# Fitting a nanobody to ant replication protein A

A phenylalanine on an exposed β-strand is the landmark of this site, with aliphatic side chains beside it and charged loops around the edge. It belongs to the 70 kDa DNA-binding subunit of replication protein A from ants (Formicidae), and the binder is a 116-residue nanobody. All structures and binding effects described here come from computation, and none has been measured.

Target: MYNLTEGALEKIMRDIDVPNPVLQVLSYKKLPRNANKDGSGNDRFRLLISDGQKLNSFTMLSAQLNDLITKNILNDYAICEITKYFMSSVYNNGEYKRVMLILDMEVLVSGDQVGNKIGNPTNIEMKP

Starting nanobody: QVQLQESGGGLVQAGGSLRLSCAASGNISPDYSMGWYRQAPGKEREFVAGINPTKTVYADSVKGRFTISRDNAKNTVYLQMNSLKPEDTAVYYCAADDVRDGFEYWGQGTQVTVSS

A model of the two together, with the target as the first chain:
């Protein structure tokens, strides 16, 4: 059983590098496709992640990692090591929002084995 | 609408070098993350290198040998690959991610073959 990297999300949101944080993926949501003419492209998934103290719902999975979801390797409550990620700023409604983009990760413990949310994490503040 | 076009792949002997390019057409925000993934026959696609406005990241297997760089004026990302090994043989895919619209854009891939 792995311990979560508590405090990691608050540091990451402040651009403090946290190498290989161990986080819990509480759930994921498949994003609707845009009304794009070509209609092509990969499904995208947004994750709800926890470090045991804070939650972040503005986390995107690189489409290169979709197989983790479609093969049920990554599932609700899974404990994962995030091995490569970026923070991105996204313009929305006249403001920039901070979005975590997961580029590479490893599922350490299947969500079936974990079975529940670890701790009582609260939403992270996007800005003061 | 963004389209990506890779170039620079080919056959090279072990210990050699190649430089891959990925030119993006269309309107690209400077906030795009861009990067390279690769897939060898019979294996899962794996992350190689990524770049955004402030950082670069590398897979551990290529760190010190590969360098990613970006020319925003040309909307082009480069992957300089040095000290190539047969295990680097794969199709290399360029990707661009503008997380705002839920799309990740991919190129068609370019073959890199490293002979012993």
């Amino acid at each position: 059983m792995y311990n979560l990297t508590e405090g990691a999300l608050e540091k990451i949101m402040r651009d403090i590098d946290v190498p290989n944080p161990v986080l819990q993926v509480l759930s994921y949501k498949k994003l609707p496709r845009n009304a794009n003419k070509d209609g092509s492209g990969n499904d995208r998934f947004r994750l709800l992640i926890s470090d045991g103290q804070k939650l972040n719902s503005f986390t995107m999975l690189s489409a290169q990692l979709n197989d983790l979801i479609t093969k049920n390797i990554l599932n609700d409550y899974a404990i994962c090591e995030i091995t490569k990620y970026f923070m991105s700023s996204v313009y929305n409604n006249g403001e920039y929002k901070r979005v975590m983009l997961i580029l590479d990760m490893e599922v350490l413990v299947s969500g079936d084995q974990v079975g529940n949310k670890i701790g009582n994490p609260t939403n992270i503040e996007m800005k003061p | 609408q963004v389209q990506l076009q890779e170039s620079g792949g080919g056959l090279v002997q072990a210990g050699g070098s190649l430089r891959l390019s990925c030119a993006a057409s269309g309107n690209i925000s400077p906030d795009y993350s861009m990067g390279w993934y690769r897939q060898a026959p019979g294996k899962e696609r794996e992350f190689v290198a990524g770049i955004n406005p402030t950082k670069t990241v590398y897979a551990d297997s290529v760190k010190g040998r590969f360098t990613i760089s970006r020319d925003n004026a040309k909307n082009t990302v480069y992957l300089q690959m040095n000290s190539l090994k047969p295990e680097d043989t794969a199709v290399y895919y360029c990707a661009a991610d503008d997380v705002r619209d839920g799309f990740e854009y991919w190129g068609q891939g370019t073959q890199v073959t490293v002979s012993s």

Numbering runs sequentially along each chain rather than following an antibody scheme. Target residues are marked as such, and all others are the binder's.

In the starting model, S33 in CDR1 and N52 and V57 in CDR2 surround target F86, while K55 pairs with target D17. CDR3 stretches from target V90 to target R44, which forms a salt bridge with D97. Each round edits the template, the best design up to that point, which is initially this sequence.

## Round 1

N52R+V57A+V99N+R100L gives the template a large predicted advantage. The variant cannot be placed reliably, so only the old contacts offer clues. N52 and V57 touch target F86, and CDR3's V99 and R100 touch target V90. Shrinking one hydrophobic residue and making another polar plausibly undermines both patches.

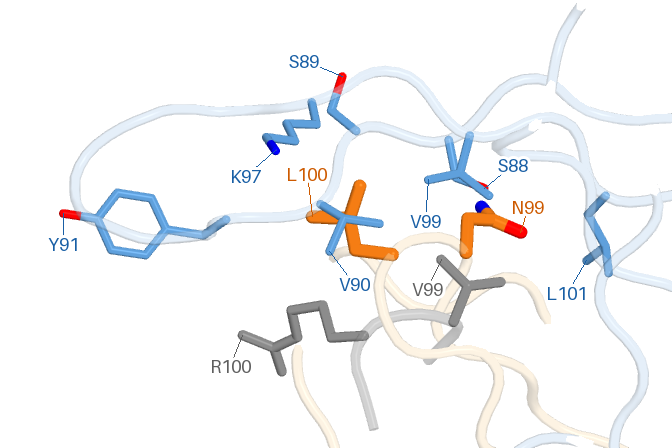
V99N+R100L overlaid on the earlier pose near target V90 and V99, with old side chains gray, new ones orange and target residues blue. Each close-up shows one of several predicted models, with close polar atoms joined by dashes; some don't hold up in repeat predictions, and the text doesn't count them.

## Round 2

S33P+V57I+V99L is predicted to be strongly favorable for binding. P33 keeps serine's contact with target F86 and adds target L101. I57 extends along target K84 and Y85, and L99 reaches target L101 as well as target V90 and V99. N52 and K55 gain hydrogen bonds to the strand, although framework D60 loses its salt bridge to target K84. Fuller coverage of the hydrophobic surface probably explains the gain, and all three edits enter the template.

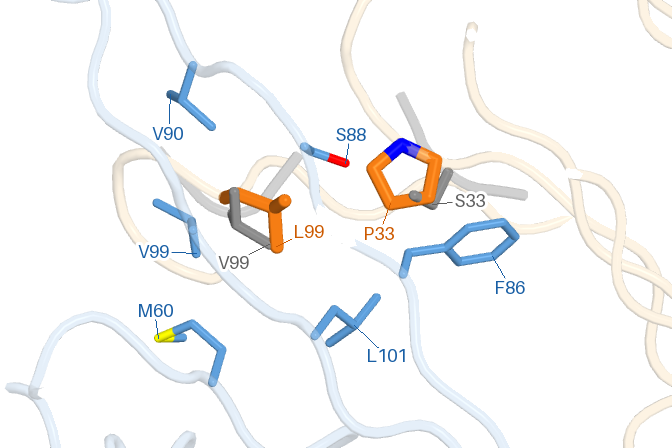
V99L+S33P beside target F86, V90, V99 and L101.

## Round 3

With K55Q+G102A+Y105V, predicted affinity is far lower than the template's. Q55 still meets target F86 but gives up lysine's salt bridge to target D17 and its hydrogen bond to the target Y85 backbone. In CDR3, A102 loses the backbone bond to target R44, and V105 cannot replace tyrosine's bond to target K37. Each edit removes a polar link, so any could contribute.

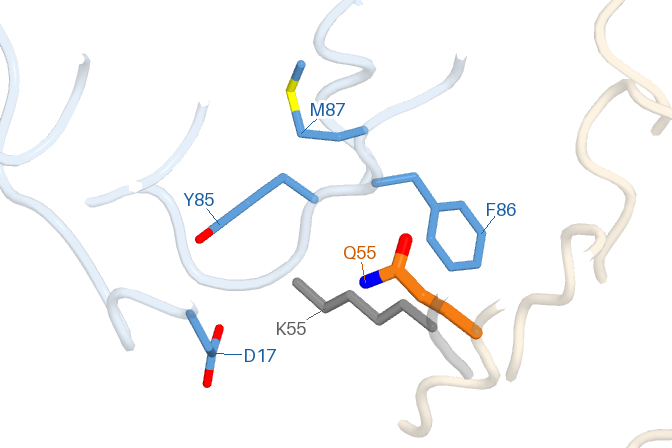
K55Q with target D17, Y85 and F86.

## Round 4

G50A+I51L+L99R+F103V presumably makes the binder much inferior to the template. In CDR2, A50 gains contact with target F86 and L51 remains peripheral, while V103 in CDR3 still meets target K37. R99 retains target V90 but loses target V99 and L101. Putting a charge on this greasy patch is the likeliest cost.

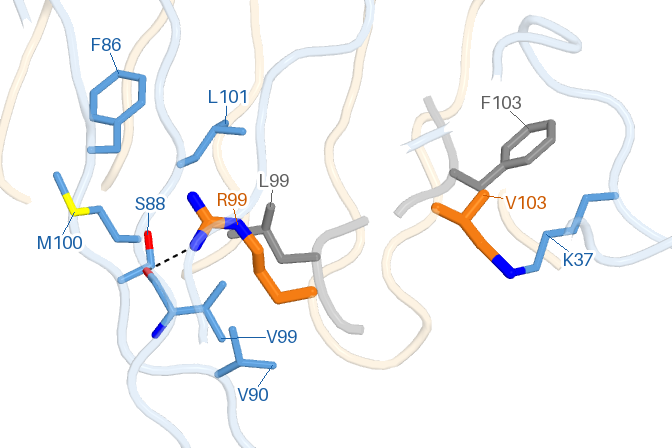
L99R+F103V with target K37, V90, V99 and L101.

## Round 5

Once I51S+I57V+D97N+G102A is in the sequence, affinity is expected to be lower. Position 51 stays marginal, V57 lets go of target Y85, and N97 trades the salt bridge to target R44 for a hydrogen bond. A102 keeps its backbone bond this time and leans on that arginine. New bonds from E104 to target S62 and Q64 apparently do not compensate.

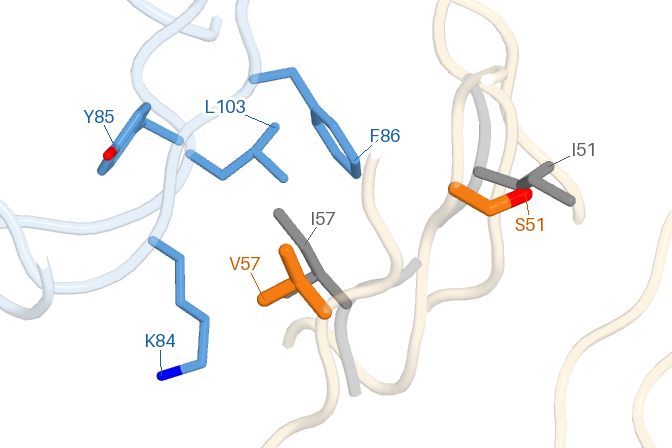
I57V+I51S beside target K84, Y85 and F86.

## Round 6

T54G+D97N+F103Y+Y105F greatly weakens the modelled interaction. G54 abandons a faint contact near target D15, N97 again forfeits the salt bridge, and F105 lacks the hydroxyl that bonded to target K37. Y103 spreads over target N34, K37 and D38, but these additions to a loop come with CDR2 losing hold of target Y85.

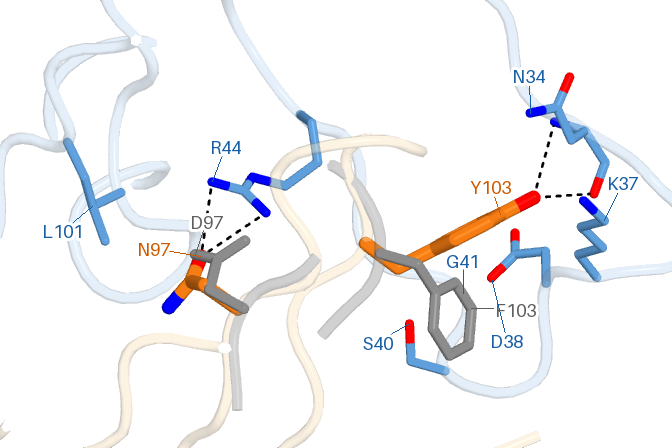
F103Y+D97N near target N34, K37, D38 and R44.

## Round 7

N52R+D97T+R100K+Y105E leaves the template far ahead in the prediction, and yields no trustworthy complex. In the template, N52 lies against target F86 and bonds to target S88 and the backbone of target M87, a niche that may be too tight for arginine. The CDR3 edits also remove the partners of target R44 and K37, so the cause stays unresolved.

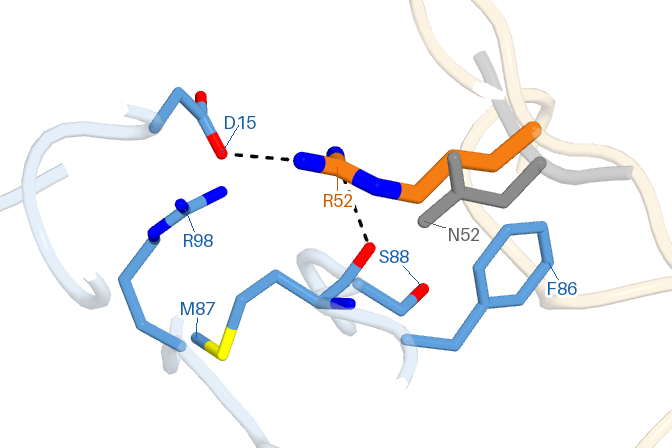
N52R beside target F86, M87 and S88.

## Round 8

The computed effect of I51L+I57M+L99I+E104Y is strongly unfavorable. L51 stays peripheral, and M57 and I99 touch the same residues as their predecessors. In CDR3, Y104 exchanges bonds to target N42 and A63 for one to target Q64. N52, K55 and G102 each lose a hydrogen bond, suggesting that altered side-chain shapes disturb the fit nearby.

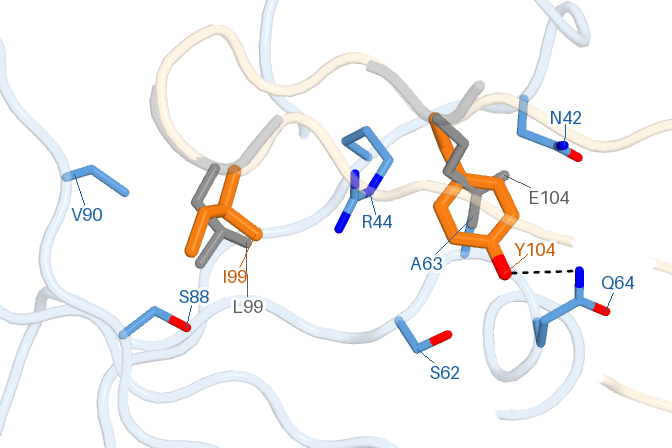
E104Y+L99I with target N42, A63, Q64 and V90.

## Round 9

For K55L+I57L+R100K, predicted affinity falls far below the template's. Like glutamine earlier, L55 keeps target F86 but loses the links to target D17 and Y85, which points to a role for lysine's charged tip. However, L57 also loses target K84, and K100 no longer reaches target N92.

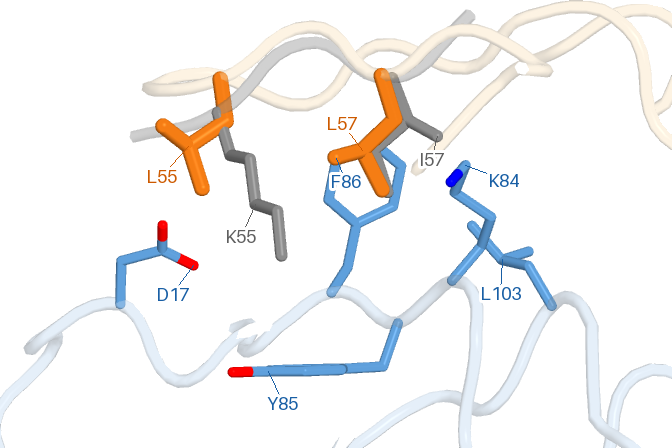
I57L+K55L with target D17, K84, Y85 and F86.

## Round 10

S29H+L99G+R100E is expected to make the binder markedly inferior to the template, and its placement is uncertain. S29 in CDR1 has no stable contact to lose. The likelier trouble is in CDR3, where glycine strips away the leucine covering target V90, V99 and L101, and glutamate reverses the neighboring charge.

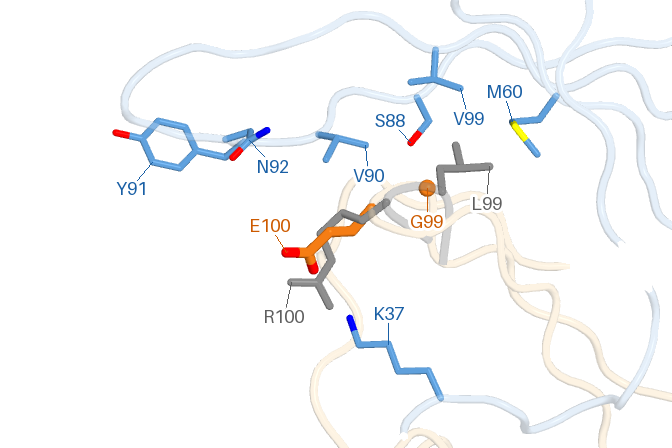
L99G+R100E near target V90, N92 and V99.

## Round 11

With D31N+I57V+Y58H+G102P in place, predicted affinity is much lower. N31 drifts from a light CDR1 contact around target S88. V57 retains only target F86, although neighboring H58 gains a backbone bond to target K84. P102 touches target L31 but loses the bond to target R44, perhaps because proline lacks an amide hydrogen and restricts the loop.

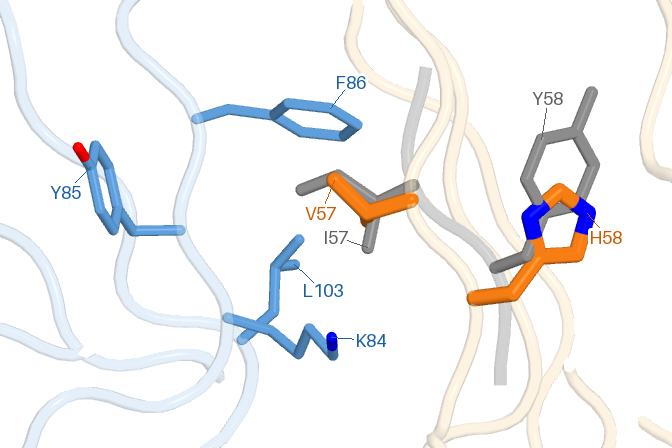
I57V+Y58H along target K84, Y85 and F86.

## Round 12

Y32L+T54A+F103Y+E104Y weakens the predicted interaction. L32 loses the tyrosine's CDR1 contact with target V90, and A54 makes no lasting contact. Y103 moves from target K37 to target N34, while Y104 rests on target A63 without glutamate's hydrogen bonds. The new rings seem to offer little in return.

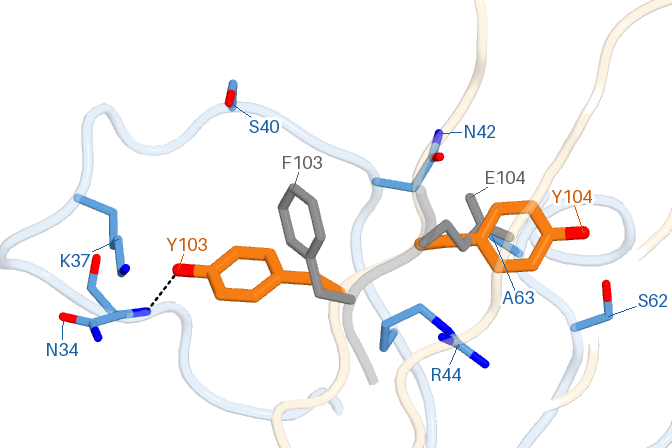
E104Y+F103Y near target N34, K37, N42 and A63.

## Round 13

T54V+D97Y+G102F+F103E gives the variant a clear predicted advantage. F102 puts a ring where there was no side chain, against target L31, R46, T59, M60 and V99. Y97 gives up the salt bridge to target R44 and covers target L101 and L103, while E103 takes over that bridge and D101 supplies a backbone bond to the arginine. V54 settles against target D15.

CDR3 appears to gain hydrophobic coverage while keeping the arginine paired, which may explain why losing D97 is tolerated here. No edit can be credited alone, and all four join the template.

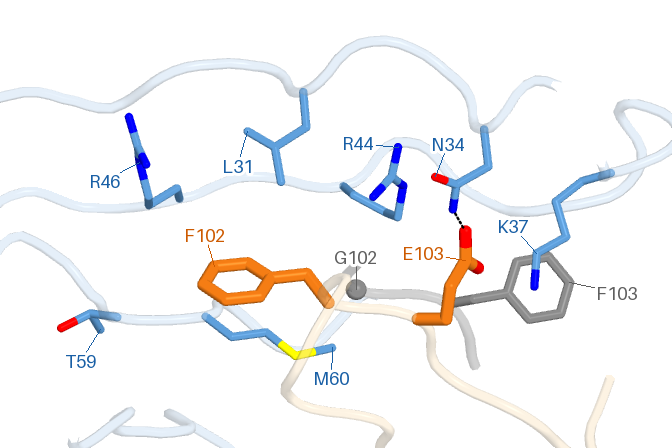
G102F+F103E with target L31, R44, R46, T59 and M60.

## Round 14

K55L+I57Y+Y97F+D101Q is predicted to be highly unfavorable, with no dependable binding geometry. Leucine again removes the partner for target D17, and tyrosine may crowd position 57 beside target F86. What Y97's hydroxyl contributes near target L103, or D101's side chain near target R44, cannot be separated out.

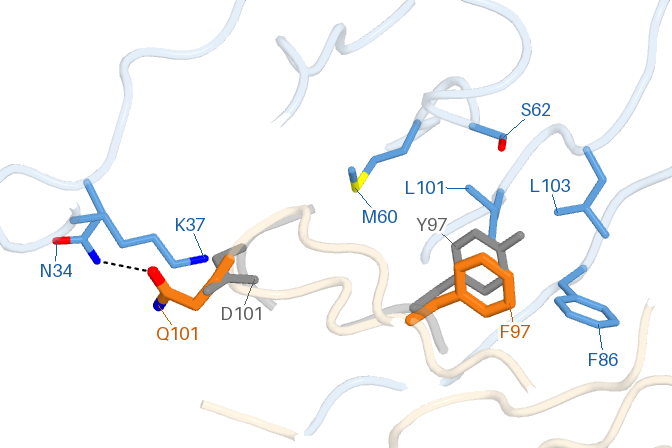
Y97F+D101Q near target M60, L101 and L103.

## Round 15

For N52S+L99G+D101Y+F102G, computed affinity is far lower than the template's. S52 keeps target F86 but loses the bonds to target M87 and S88. The glycines vacate the surfaces around target V90 and M60, and Y101 only grazes the latter. The salt bridge to target R44 passes from E103 to E104, so lost packing and CDR2 bonds look the likelier causes.

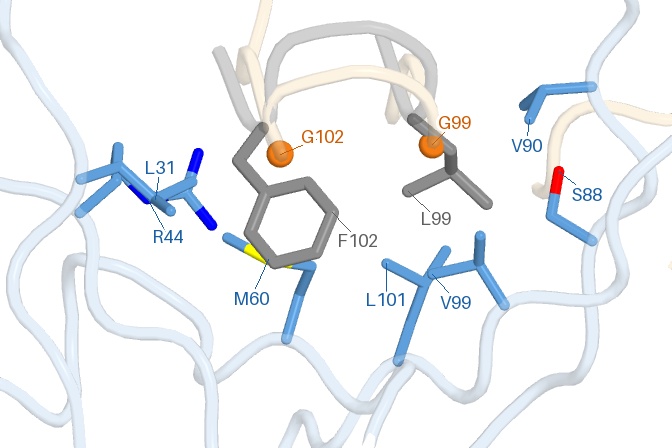
F102G+L99G with target L31, M60, V90 and V99.

## Round 16

Y97D+L99G+E103F presumably makes the binder inferior to the template, and the modelled pose shifts. D97 loses target L103 and G99 loses target V90 and V99, both now bonding to target S88. F103 leaves target K37 and R44 for target F86. Restoring the starting residues at 97 and 103 while removing the leucine seems to cost CDR3 its register.

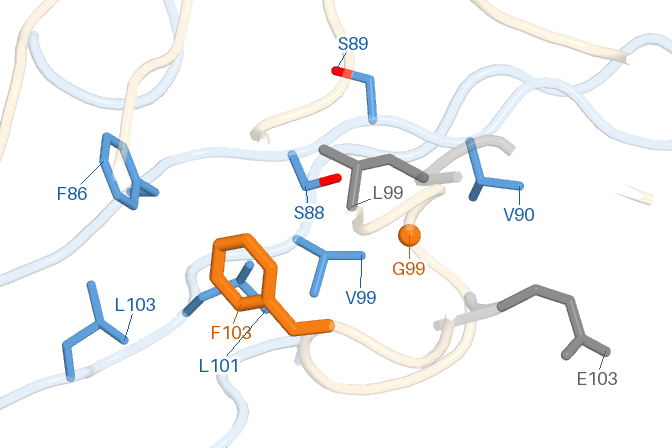
E103F+L99G near target F86, S88 and V90, with the old binder overlaid on the new pose.

## What this target wants

The best design comes from round 13 and carries S33P+T54V+V57I+D97Y+V99L+G102F+F103E. It is predicted to bind far better than the start, with a confidently modelled interface.

Final nanobody: QVQLQESGGGLVQAGGSLRLSCAASGNISPDYPMGWYRQAPGKEREFVAGINPVKTIYADSVKGRFTISRDNAKNTVYLQMNSLKPEDTAVYYCAAYDLRDFEEYWGQGTQVTVSS

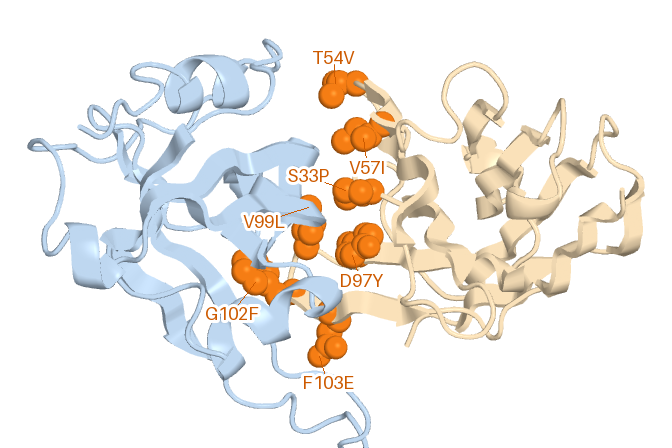
The whole final complex, target pale blue and binder pale orange, with side chains that differ from the start as orange spheres.

The predictions favor close hydrophobic coverage of the target's sheet: P33 and I57 around target F86, leucine at 99 over target V90 and V99, and aromatic rings at 97 and 102 against target L103 and M60, respectively.

Around that core, they favor well-placed polar groups: a compact asparagine at 52 for target M87 and S88, lysine at 55 for target D17, an acid within reach of target R44, and E104 bonding around target S62 to Q64.

They disfavor designs with glycine or polar residues at 99, a neutral 55, arginine at 52 or tyrosine at 104, and even conservative replacements of I57 appear only in poorer designs. Because edits always come in groups, these preferences remain inferences, best supported where they recur.